Researcher: The target is a Gp49 family protein from Pseudomonadota: MLNDQAVEQEIQEKGLTAPRVTVDHIFSMMNRVSFFFSQPAGTTSTFCHAYLDQKFYLATGHSACVSPENFDAELGRTIAERNVREQVSKRLWELEGYRLYAQLNGEKPIT

The starting antibody Fv, numbered sequentially along each chain, is: VH: DVQLQESGPSLVKPSQTLSLTCSVTGDSVTRGYWSWIRKFPGNRLEYMGYVNFDGQTFYNPSLKSRISITRDTSKNQYYLDLNSVTTEDTATYYCANLNNFYWGQGTLVTVSA VL: DIVLTQSPATLSVTPGNSVSLSCRASQSIKYYLHWYQQKSHESPRLLIKYARARESGIPSRFSGSGSGTDFTLSINSVETEDFGMYFCQQGFLLLATFGGGTKLEIK

Structure prediction before any mutation:
Amino acid sequence: MLNDQAVEQEIQEKGLTAPRVTVDHIFSMMNRVSFFFSQPAGTTSTFCHAYLDQKFYLATGHSACVSPENFDAELGRTIAERNVREQVSKRLWELEGYRLYAQLNGEKPIT
Amino acid sequence: DVQLQESGPSLVKPSQTLSLTCSVTGDSVTRGYWSWIRKFPGNRLEYMGYVNFDGQTFYNPSLKSRISITRDTSKNQYYLDLNSVTTEDTATYYCANLNNFYWGQGTLVTVSA
Amino acid sequence: DIVLTQSPATLSVTPGNSVSLSCRASQSIKYYLHWYQQKSHESPRLLIKYARARESGIPSRFSGSGSGTDFTLSINSVETEDFGMYFCQQGFLLLATFGGGTKLEIK
Repeated sequence: MLNDQAVEQEIQEKGLTAPRVTVDHIFSMMNRVSFFFSQPAGTTSTFCHAYLDQKFYLATGHSACVSPENFDAELGRTIAERNVREQVSKRLWELEGYRLYAQLNGEKPIT
Repeated sequence: DVQLQESGPSLVKPSQTLSLTCSVTGDSVTRGYWSWIRKFPGNRLEYMGYVNFDGQTFYNPSLKSRISITRDTSKNQYYLDLNSVTTEDTATYYCANLNNFYWGQGTLVTVSA
Repeated sequence: DIVLTQSPATLSVTPGNSVSLSCRASQSIKYYLHWYQQKSHESPRLLIKYARARESGIPSRFSGSGSGTDFTLSINSVETEDFGMYFCQQGFLLLATFGGGTKLEIK
């Protein structure tokens, strides 16, 4: 993630105060994200699945080794976690950006 | 208000299993990540591991062969078992949920003959 | 494994003076660095979360800065109740790690 604090400071310095999704808002949402792991038997793959509020799917991160002798379960979990955290951040920005857009443009609730 | 409270013996003999309970009120052990952390004499903190919302565990590699973290969702409790303890396991043990910054009060466990 | 190195190990200060405590990570942890104060026989008390966000109820003399690998906790005009241990913790990964601590003591 880029230097979000420097970007936030420049926004305030330029007086850009219209409604927007903030870095602090996304940080607060990251506390609601849960991660769980799976490692299919017979493979070197480790998956990390991320959910908001333990219900809403956000993303899946993956790690694997080409050579099976290089497989390490703990390293696999760490790599998959790092991968999914990058994806989750991007997805939350996209989802919250659309939610704000819809609010500002008066879009009707989905029935 | 979320509260975490450790309970268990304050003295354990070498080679035995150290067993602790964390009682959680104000939140559910079925949500998030529930951890054990210990502080050694000399003020070094060590993250021991967690049990998550789905019952999966992840342990500090230095403890992997000796540690077990479990939970009982009906009692809203989670547990630490540390096998084959030595005097080097003497520490203050905390239960914690670091994602929400919750800490128990800590319990001193002394391993001594 | 993400190693957090705190310095100095001990910092002696006369009340009223200002200090800075350092925490360095072995790899980038972006903003996911938290600061705690711990006094004898107490649990850790959260001071600063996400490198710069002061926790509710924490005096304004505490501030945090940094990102990536280098982080600083600053205490302006240290008061006698501020003496004790200070720890940094990375929340970048689920398996957390802690710094070795800085003891803040009266000079």

Modeller: Every structure and binding effect here is computed, not measured.

Researcher: How does heavy p.Gln56Asp + p.Asn99Gln affect the binder? Heavy Gln56 rests against target Phe36 and Phe37, hydrogen-bonding to the latter's backbone; heavy Asn99 grazes target Asn31.

Modeller: It probably outperforms the start and becomes the incumbent. Heavy Asp56 has no steady contact, but heavy Gln99 hydrogen-bonds to the backbone of target Val33. The longer amide's reach may outweigh the loss.

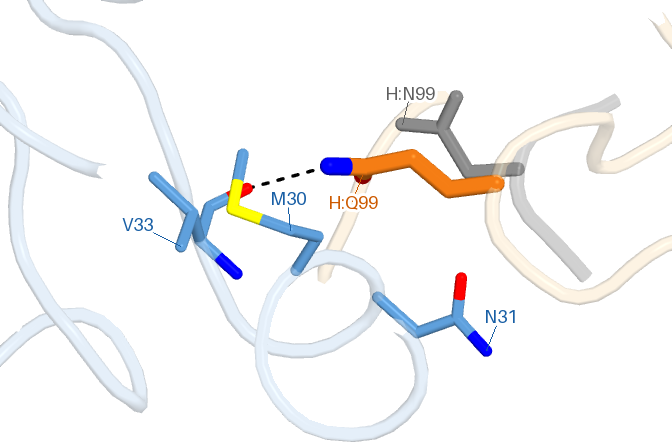
Heavy p.Asn99Gln near target Met30, Asn31 and Val33, with the old side chain gray, the new orange and target residues blue. Throughout, dashed lines are the polar contacts of just the one model drawn; the description keeps to bonds found in a majority of the models.

Researcher: Will heavy p.Phe53Leu + p.Phe101Leu + light p.Tyr32Asp strengthen binding? In order, the old rings touch target Ser34, Phe36 and Gln54; Asn31, faintly; and Met30.

Modeller: No, predicted binding is far weaker, with no reliable pose. Removing three aromatic rings may strip away too much packing surface.

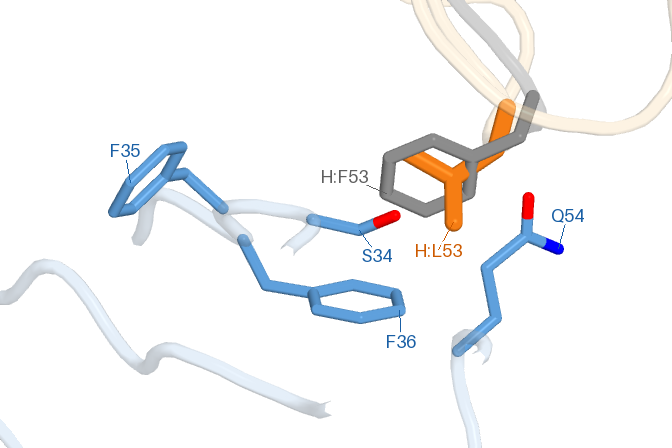
Heavy p.Phe53Leu, overlaid on the earlier pose, near target Ser34, Phe36 and Gln54.

Researcher: Is heavy p.Asn100Gln + light p.Arg52Thr predicted to bind better? Heavy Asn100 brushes target Asn31; light Arg52 touches target Gln5 and salt-bridges to Asp24.

Modeller: Yes, predicted better, and both are kept. Heavy Gln100 hydrogen-bonds to target Asn31's backbone, while light Thr52 retains only the Gln5 contact. That bond, with added light-chain packing against target Phe27, Met30 and Arg85, plausibly offsets losing the bridges to target Asp24 and, from light Lys30, Glu86.

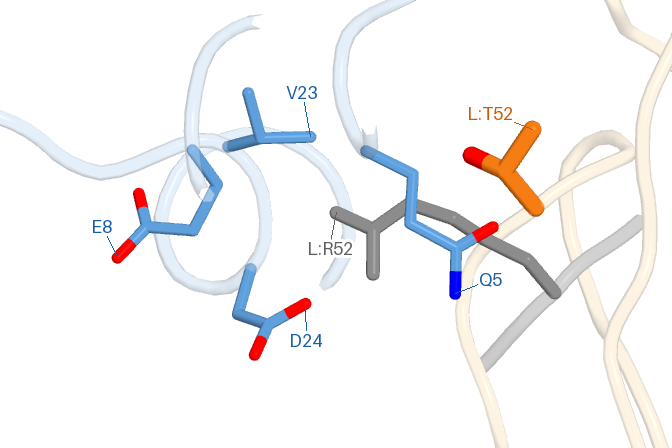
Light p.Arg52Thr near target Gln5 and Asp24.

Researcher: Would binding suffer with heavy p.Phe101Val + light p.Leu93Phe? Heavy Phe101 skims target Asn31; light Leu93 lies against target Thr78 and Glu81.

Modeller: Yes, predicted binding suffers greatly, and no dependable pose emerges. A rigid ring may fit that helix poorly, though valine could also be responsible.

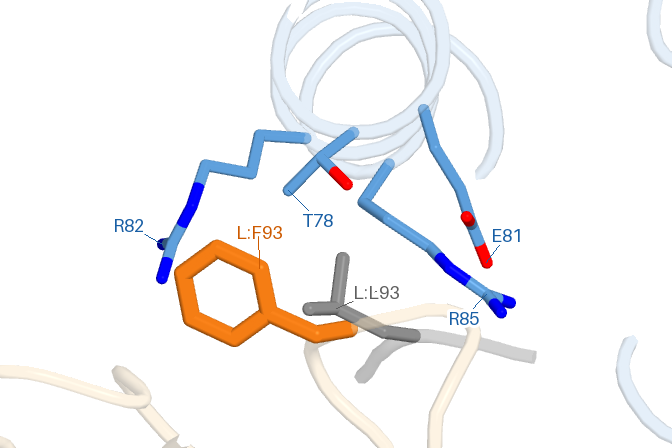
Light p.Leu93Phe, overlaid on the earlier pose, near target Thr78 and Glu81.

Researcher: Evaluate light p.Gln27Glu + p.Leu93Lys. The glutamine hydrogen-bonds to target Arg82; the leucine meets target Thr78 and Glu81.

Modeller: It probably falls far below the incumbent, and its placement is uncertain. The charges look complementary, but may not repay the cost of shedding water.

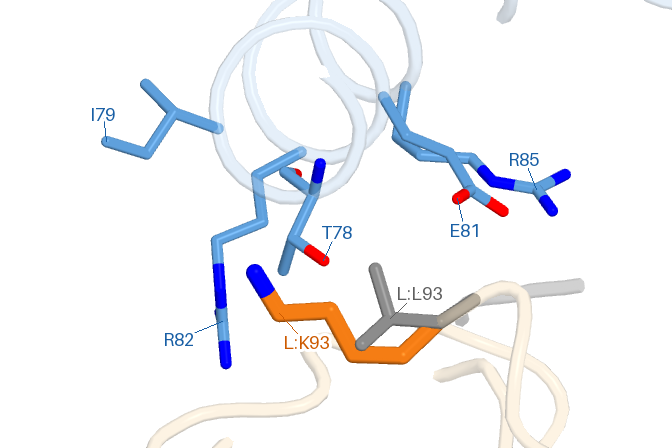
Light p.Leu93Lys, overlaid on the earlier pose, near target Thr78, Glu81 and Arg82.

Researcher: Will light p.Ala53Lys engage the target more strongly? This CDR-L2 alanine sits against target Phe27.

Modeller: No, far less strongly in the prediction. Lysine forms a salt bridge with target Asp24, but heavy Gln99 and Gln100 lose their bonds to the target backbone. Accommodating the long side chain may shift the whole binder.

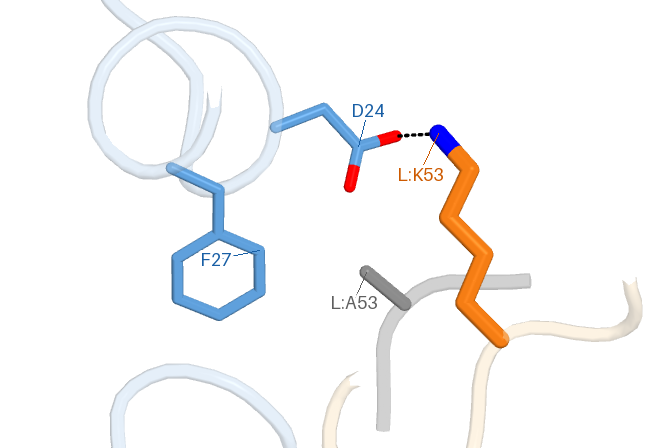
Light p.Ala53Lys near target Asp24 and Phe27.

Researcher: Is heavy p.Phe101Leu + light p.Tyr50Lys + p.Leu94Phe predicted better? Heavy Phe101 grazes target Asn31. Light Tyr50 hydrogen-bonds to that residue and covers target Phe27 and Met30. Light Leu94 contacts target Phe35, Phe37 and Glu81, its backbone bonding to the last.

Modeller: No, predicted far worse, without a trustworthy pose. Two hydrophobic patches may be disturbed at once.

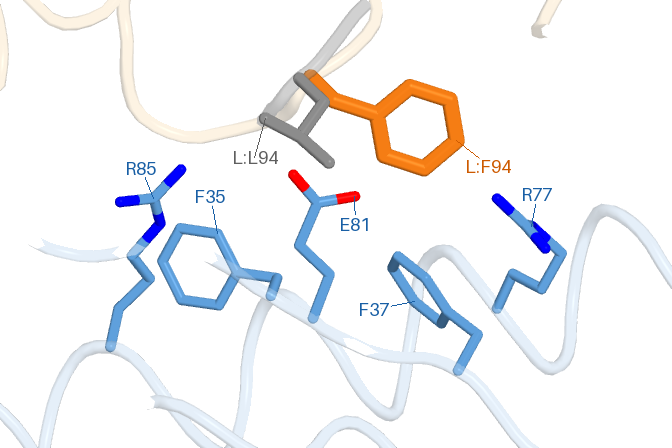
Light p.Leu94Phe, overlaid on the earlier pose, near target Phe35, Phe37 and Glu81.

Researcher: Would heavy p.Asp54Met + p.Gln99Leu + light p.Thr52Asn hurt binding? The old residues respectively brush target Phe36, bond to Val33's backbone and touch Gln5.

Modeller: Yes, a large loss is predicted, with the pose unresolved. Leucine cannot make glutamine's side-chain hydrogen bond, which is one possible cause.

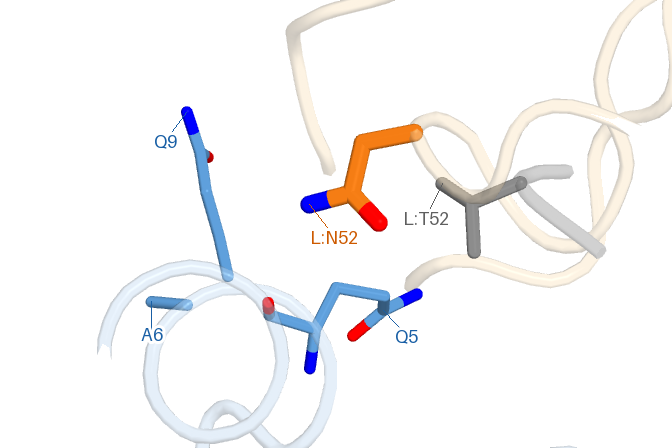
Light p.Thr52Asn near target Gln5, Ala6 and Gln9.

Researcher: How does light p.Tyr31Phe compare? The tyrosine contacts target Met1, Phe27 and Met30 and hydrogen-bonds to Ser89.

Modeller: It probably matches the incumbent, which stays. Phenylalanine keeps only target Phe27 and Met30, suggesting that the ring matters more than the hydroxyl.

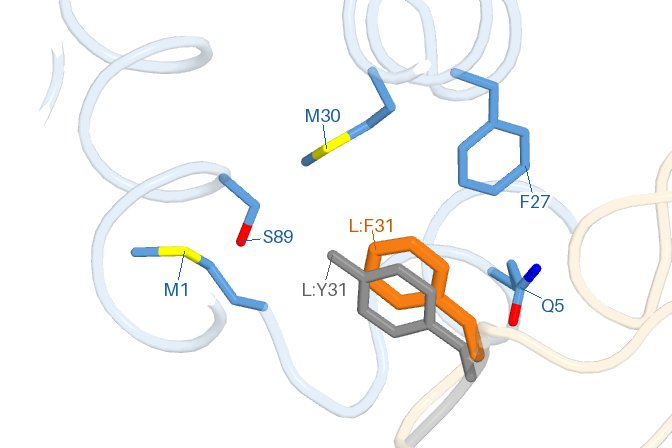
Light p.Tyr31Phe near target Phe27, Met30 and Ser89.

Researcher: Will heavy p.Asp54Asn + light p.Lys30Ser + p.Gly91Ala tighten binding? Heavy Asp54 skims target Phe36, light Lys30 touches target Glu86, and light Gly91's backbone bonds to target Arg85.

Modeller: Yes, predicted binding is stronger, and all three carry forward. Heavy Asn54 and light Ala91 keep the old contacts, while light Ser30 just reaches target Met1. Elsewhere, heavy Tyr50 gains a hydrogen bond to target Arg77, so the benefit may be indirect; no single substitution earns the credit.

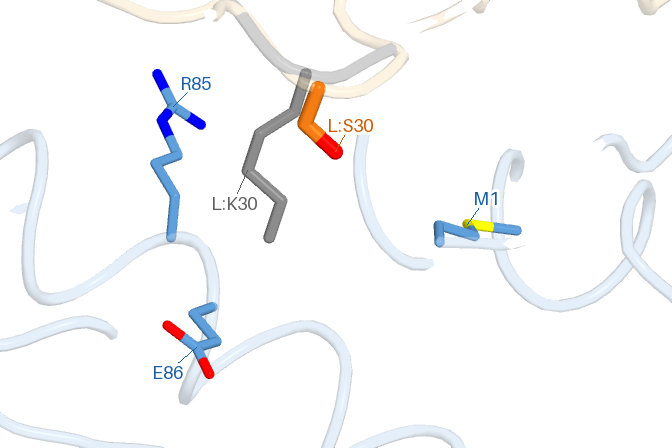
Light p.Lys30Ser near target Met1, Arg85 and Glu86.

Researcher: Is heavy p.Val29Ile predicted better? This CDR-H1 valine has no lasting target contact.

Modeller: No, predicted comparable, so valine stays. Isoleucine makes none either, presumably leaving the interface undisturbed.

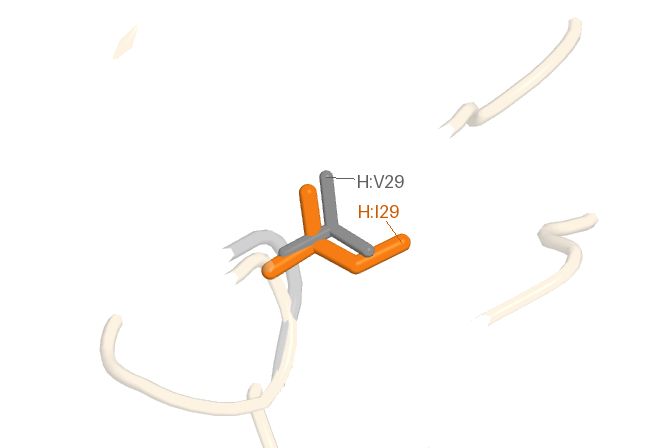
Heavy p.Val29Ile, with no target residue close enough to draw.

Researcher: Would binding suffer with heavy p.Phe53Met + light p.Phe92Asp? Heavy Phe53 covers target Ser34, Phe36 and Gln54. Light Phe92 lies against target Arg82 and Arg85, its backbone bonding to the latter.

Modeller: Yes, predicted binding drops sharply, leaving no credible pose. Flat rings pack well against both aromatics and arginines, and flexible methionine and small, charged aspartate may be poor replacements.

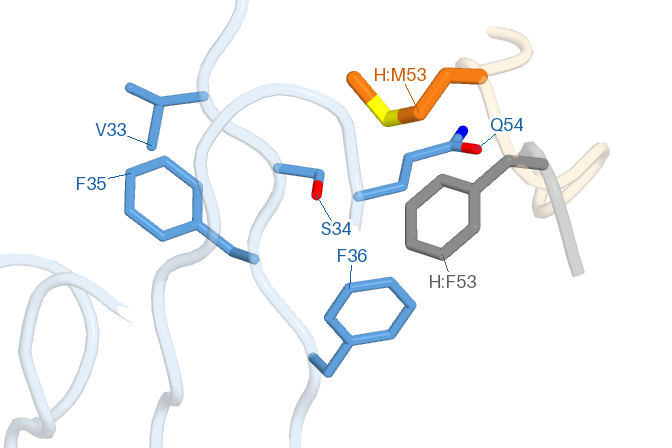
Heavy p.Phe53Met near target Ser34, Phe36 and Gln54.

Researcher: Evaluate heavy p.Tyr33Glu + light p.Thr52Arg + p.Ala91Gly. Heavy Tyr33 touches target Ser34 and bonds to Phe35's backbone; light Thr52 meets target Gln5; light Ala91's backbone bonds to target Arg85.

Modeller: It probably underperforms by a wide margin and cannot be placed confidently. Both light substitutions restore previously tolerated residues, so suspicion falls on losing the tyrosine's hold on the target strand.

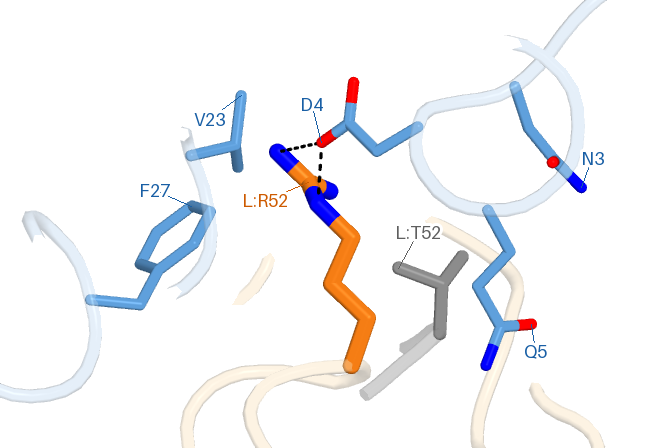
Light p.Thr52Arg near target Asp4, Gln5 and Phe27.

Researcher: Will light p.Tyr50Val + p.Leu93Gln bind more strongly? The tyrosine covers target Phe27 and Met30 and bonds to Asn31; the leucine contacts target Thr78 and Glu81.

Modeller: No, weaker binding is expected. Light Val50 reaches only target Phe27, and light Gln93 merely skims its helix. Heavy Gly32, Gln99 and Gln100 lose their earlier hydrogen bonds. Despite some new heavy-chain contacts, reduced packing seems to loosen the fit.

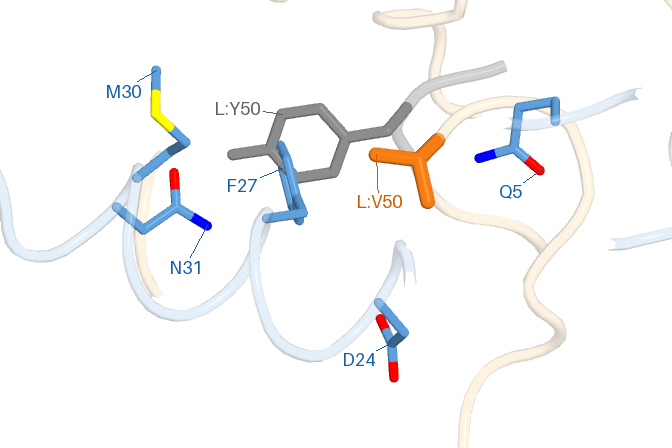
Light p.Tyr50Val near target Phe27, Met30 and Asn31.

Researcher: Is heavy p.Phe58Met + light p.Ser30Ala + p.Ala53Ser predicted better? The old residues respectively touch target Arg77, graze Met1 and meet Phe27.

Modeller: No, predicted comparable, and the incumbent remains. Light Ser53 keeps target Phe27 and hydrogen-bonds to Asp24. However, heavy Met58 only brushes target Phe37 and Arg77, light Ala30 has no steady contact, and heavy Tyr50 loses its bond. Gains and losses may cancel.

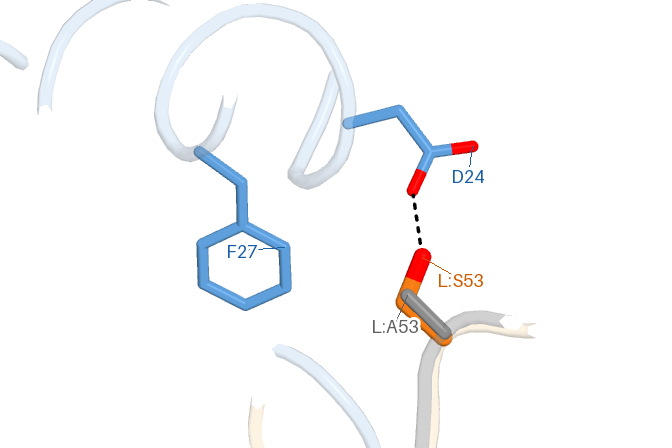
Light p.Ala53Ser near target Asp24 and Phe27.

Researcher: Would heavy p.Gly32Ser + light p.Tyr31Phe harm binding? The glycine's backbone bonds to target Gln54; the tyrosine contacts target Phe27 and Met30 and bonds to Ser89.

Modeller: No, predicted binding holds steady, though neither is kept. Both bonds disappear, with serine just grazing target Gln54. Phenylalanine's packing against target Met1, Phe27 and Met30 may suffice.

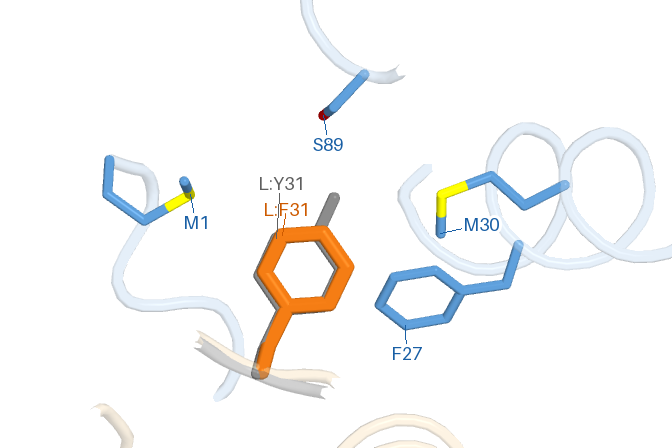
Light p.Tyr31Phe near target Met1, Phe27, Met30 and Ser89.

Researcher: How does heavy p.Phe101Tyr compare? This CDR-H3 ring scarcely reaches target Asn31.

Modeller: It probably outperforms the incumbent and replaces it. Tyrosine rests against target Asn31 and hydrogen-bonds to it, while light Tyr32 gains a bond to target Arg85's backbone. The hydroxyl plausibly gives the amide a partner without sacrificing the ring.

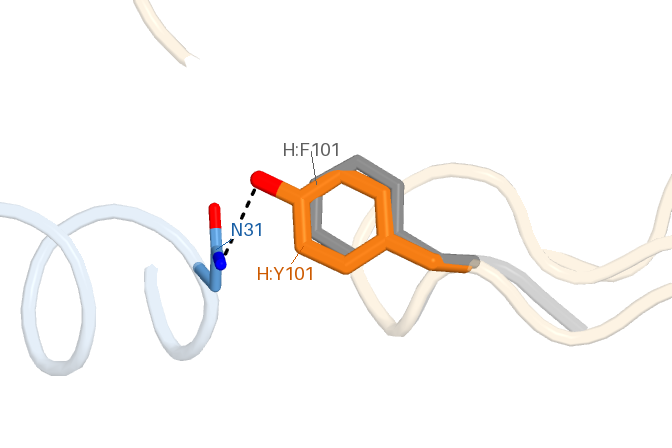
Heavy p.Phe101Tyr near target Asn31.

Researcher: Will heavy p.Val29Ile + light p.Tyr31Phe strengthen binding? The valine lacks steady contact; the tyrosine touches target Met1, Phe27 and Met30 and bonds to Ser89.

Modeller: No, predicted binding is about as strong, so neither is adopted. Isoleucine adds no contact, and phenylalanine preserves the packing, again suggesting that the hydroxyl is dispensable.

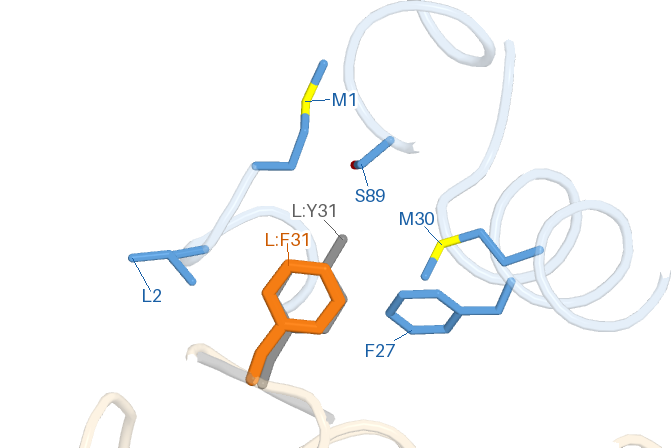
Light p.Tyr31Phe near target Met1, Leu2, Phe27, Met30 and Ser89.

Researcher: Which design is best overall?

Modeller: The one combining heavy p.Asp54Asn + p.Gln56Asp + p.Asn99Gln + p.Asn100Gln + p.Phe101Tyr with light p.Lys30Ser + p.Arg52Thr + p.Gly91Ala. It has a confidently modelled interface and is predicted to bind far better than the start: VH: DVQLQESGPSLVKPSQTLSLTCSVTGDSVTRGYWSWIRKFPGNRLEYMGYVNFNGDTFYNPSLKSRISITRDTSKNQYYLDLNSVTTEDTATYYCANLQQYYWGQGTLVTVSA VL: DIVLTQSPATLSVTPGNSVSLSCRASQSISYYLHWYQQKSHESPRLLIKYATARESGIPSRFSGSGSGTDFTLSINSVETEDFGMYFCQQAFLLLATFGGGTKLEIK

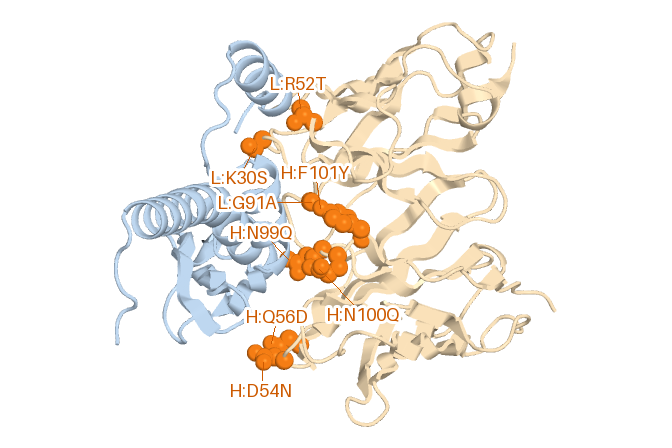
The final complex, target pale blue and binder pale orange, with side chains that differ from the start as orange spheres.

Researcher: What does this target want from a binder?

Modeller: The predictions favor hydrogen-bonding side chains long enough to reach target Asn31 and Val33: glutamines at heavy 99 and 100, and tyrosine at heavy 101, the only gain isolated to one substitution.

They also favor aromatics at heavy 33 and 53 along the target's Ser34 to Phe36 strand, at light 31, 32 and 50 around target Phe27 and Met30, and at light 92 against target Arg82 and Arg85. Leucines suit light 93 and 94, beside target Glu81. Light 53 appears to need a small residue, while light 31 accepts tyrosine or phenylalanine.

The predictions discourage removing those rings or replacing those leucines, though that evidence comes from combined substitutions. They also warn against gaining a salt bridge, as lysine does at light 53, at the expense of CDR-H3's bonds to the target backbone.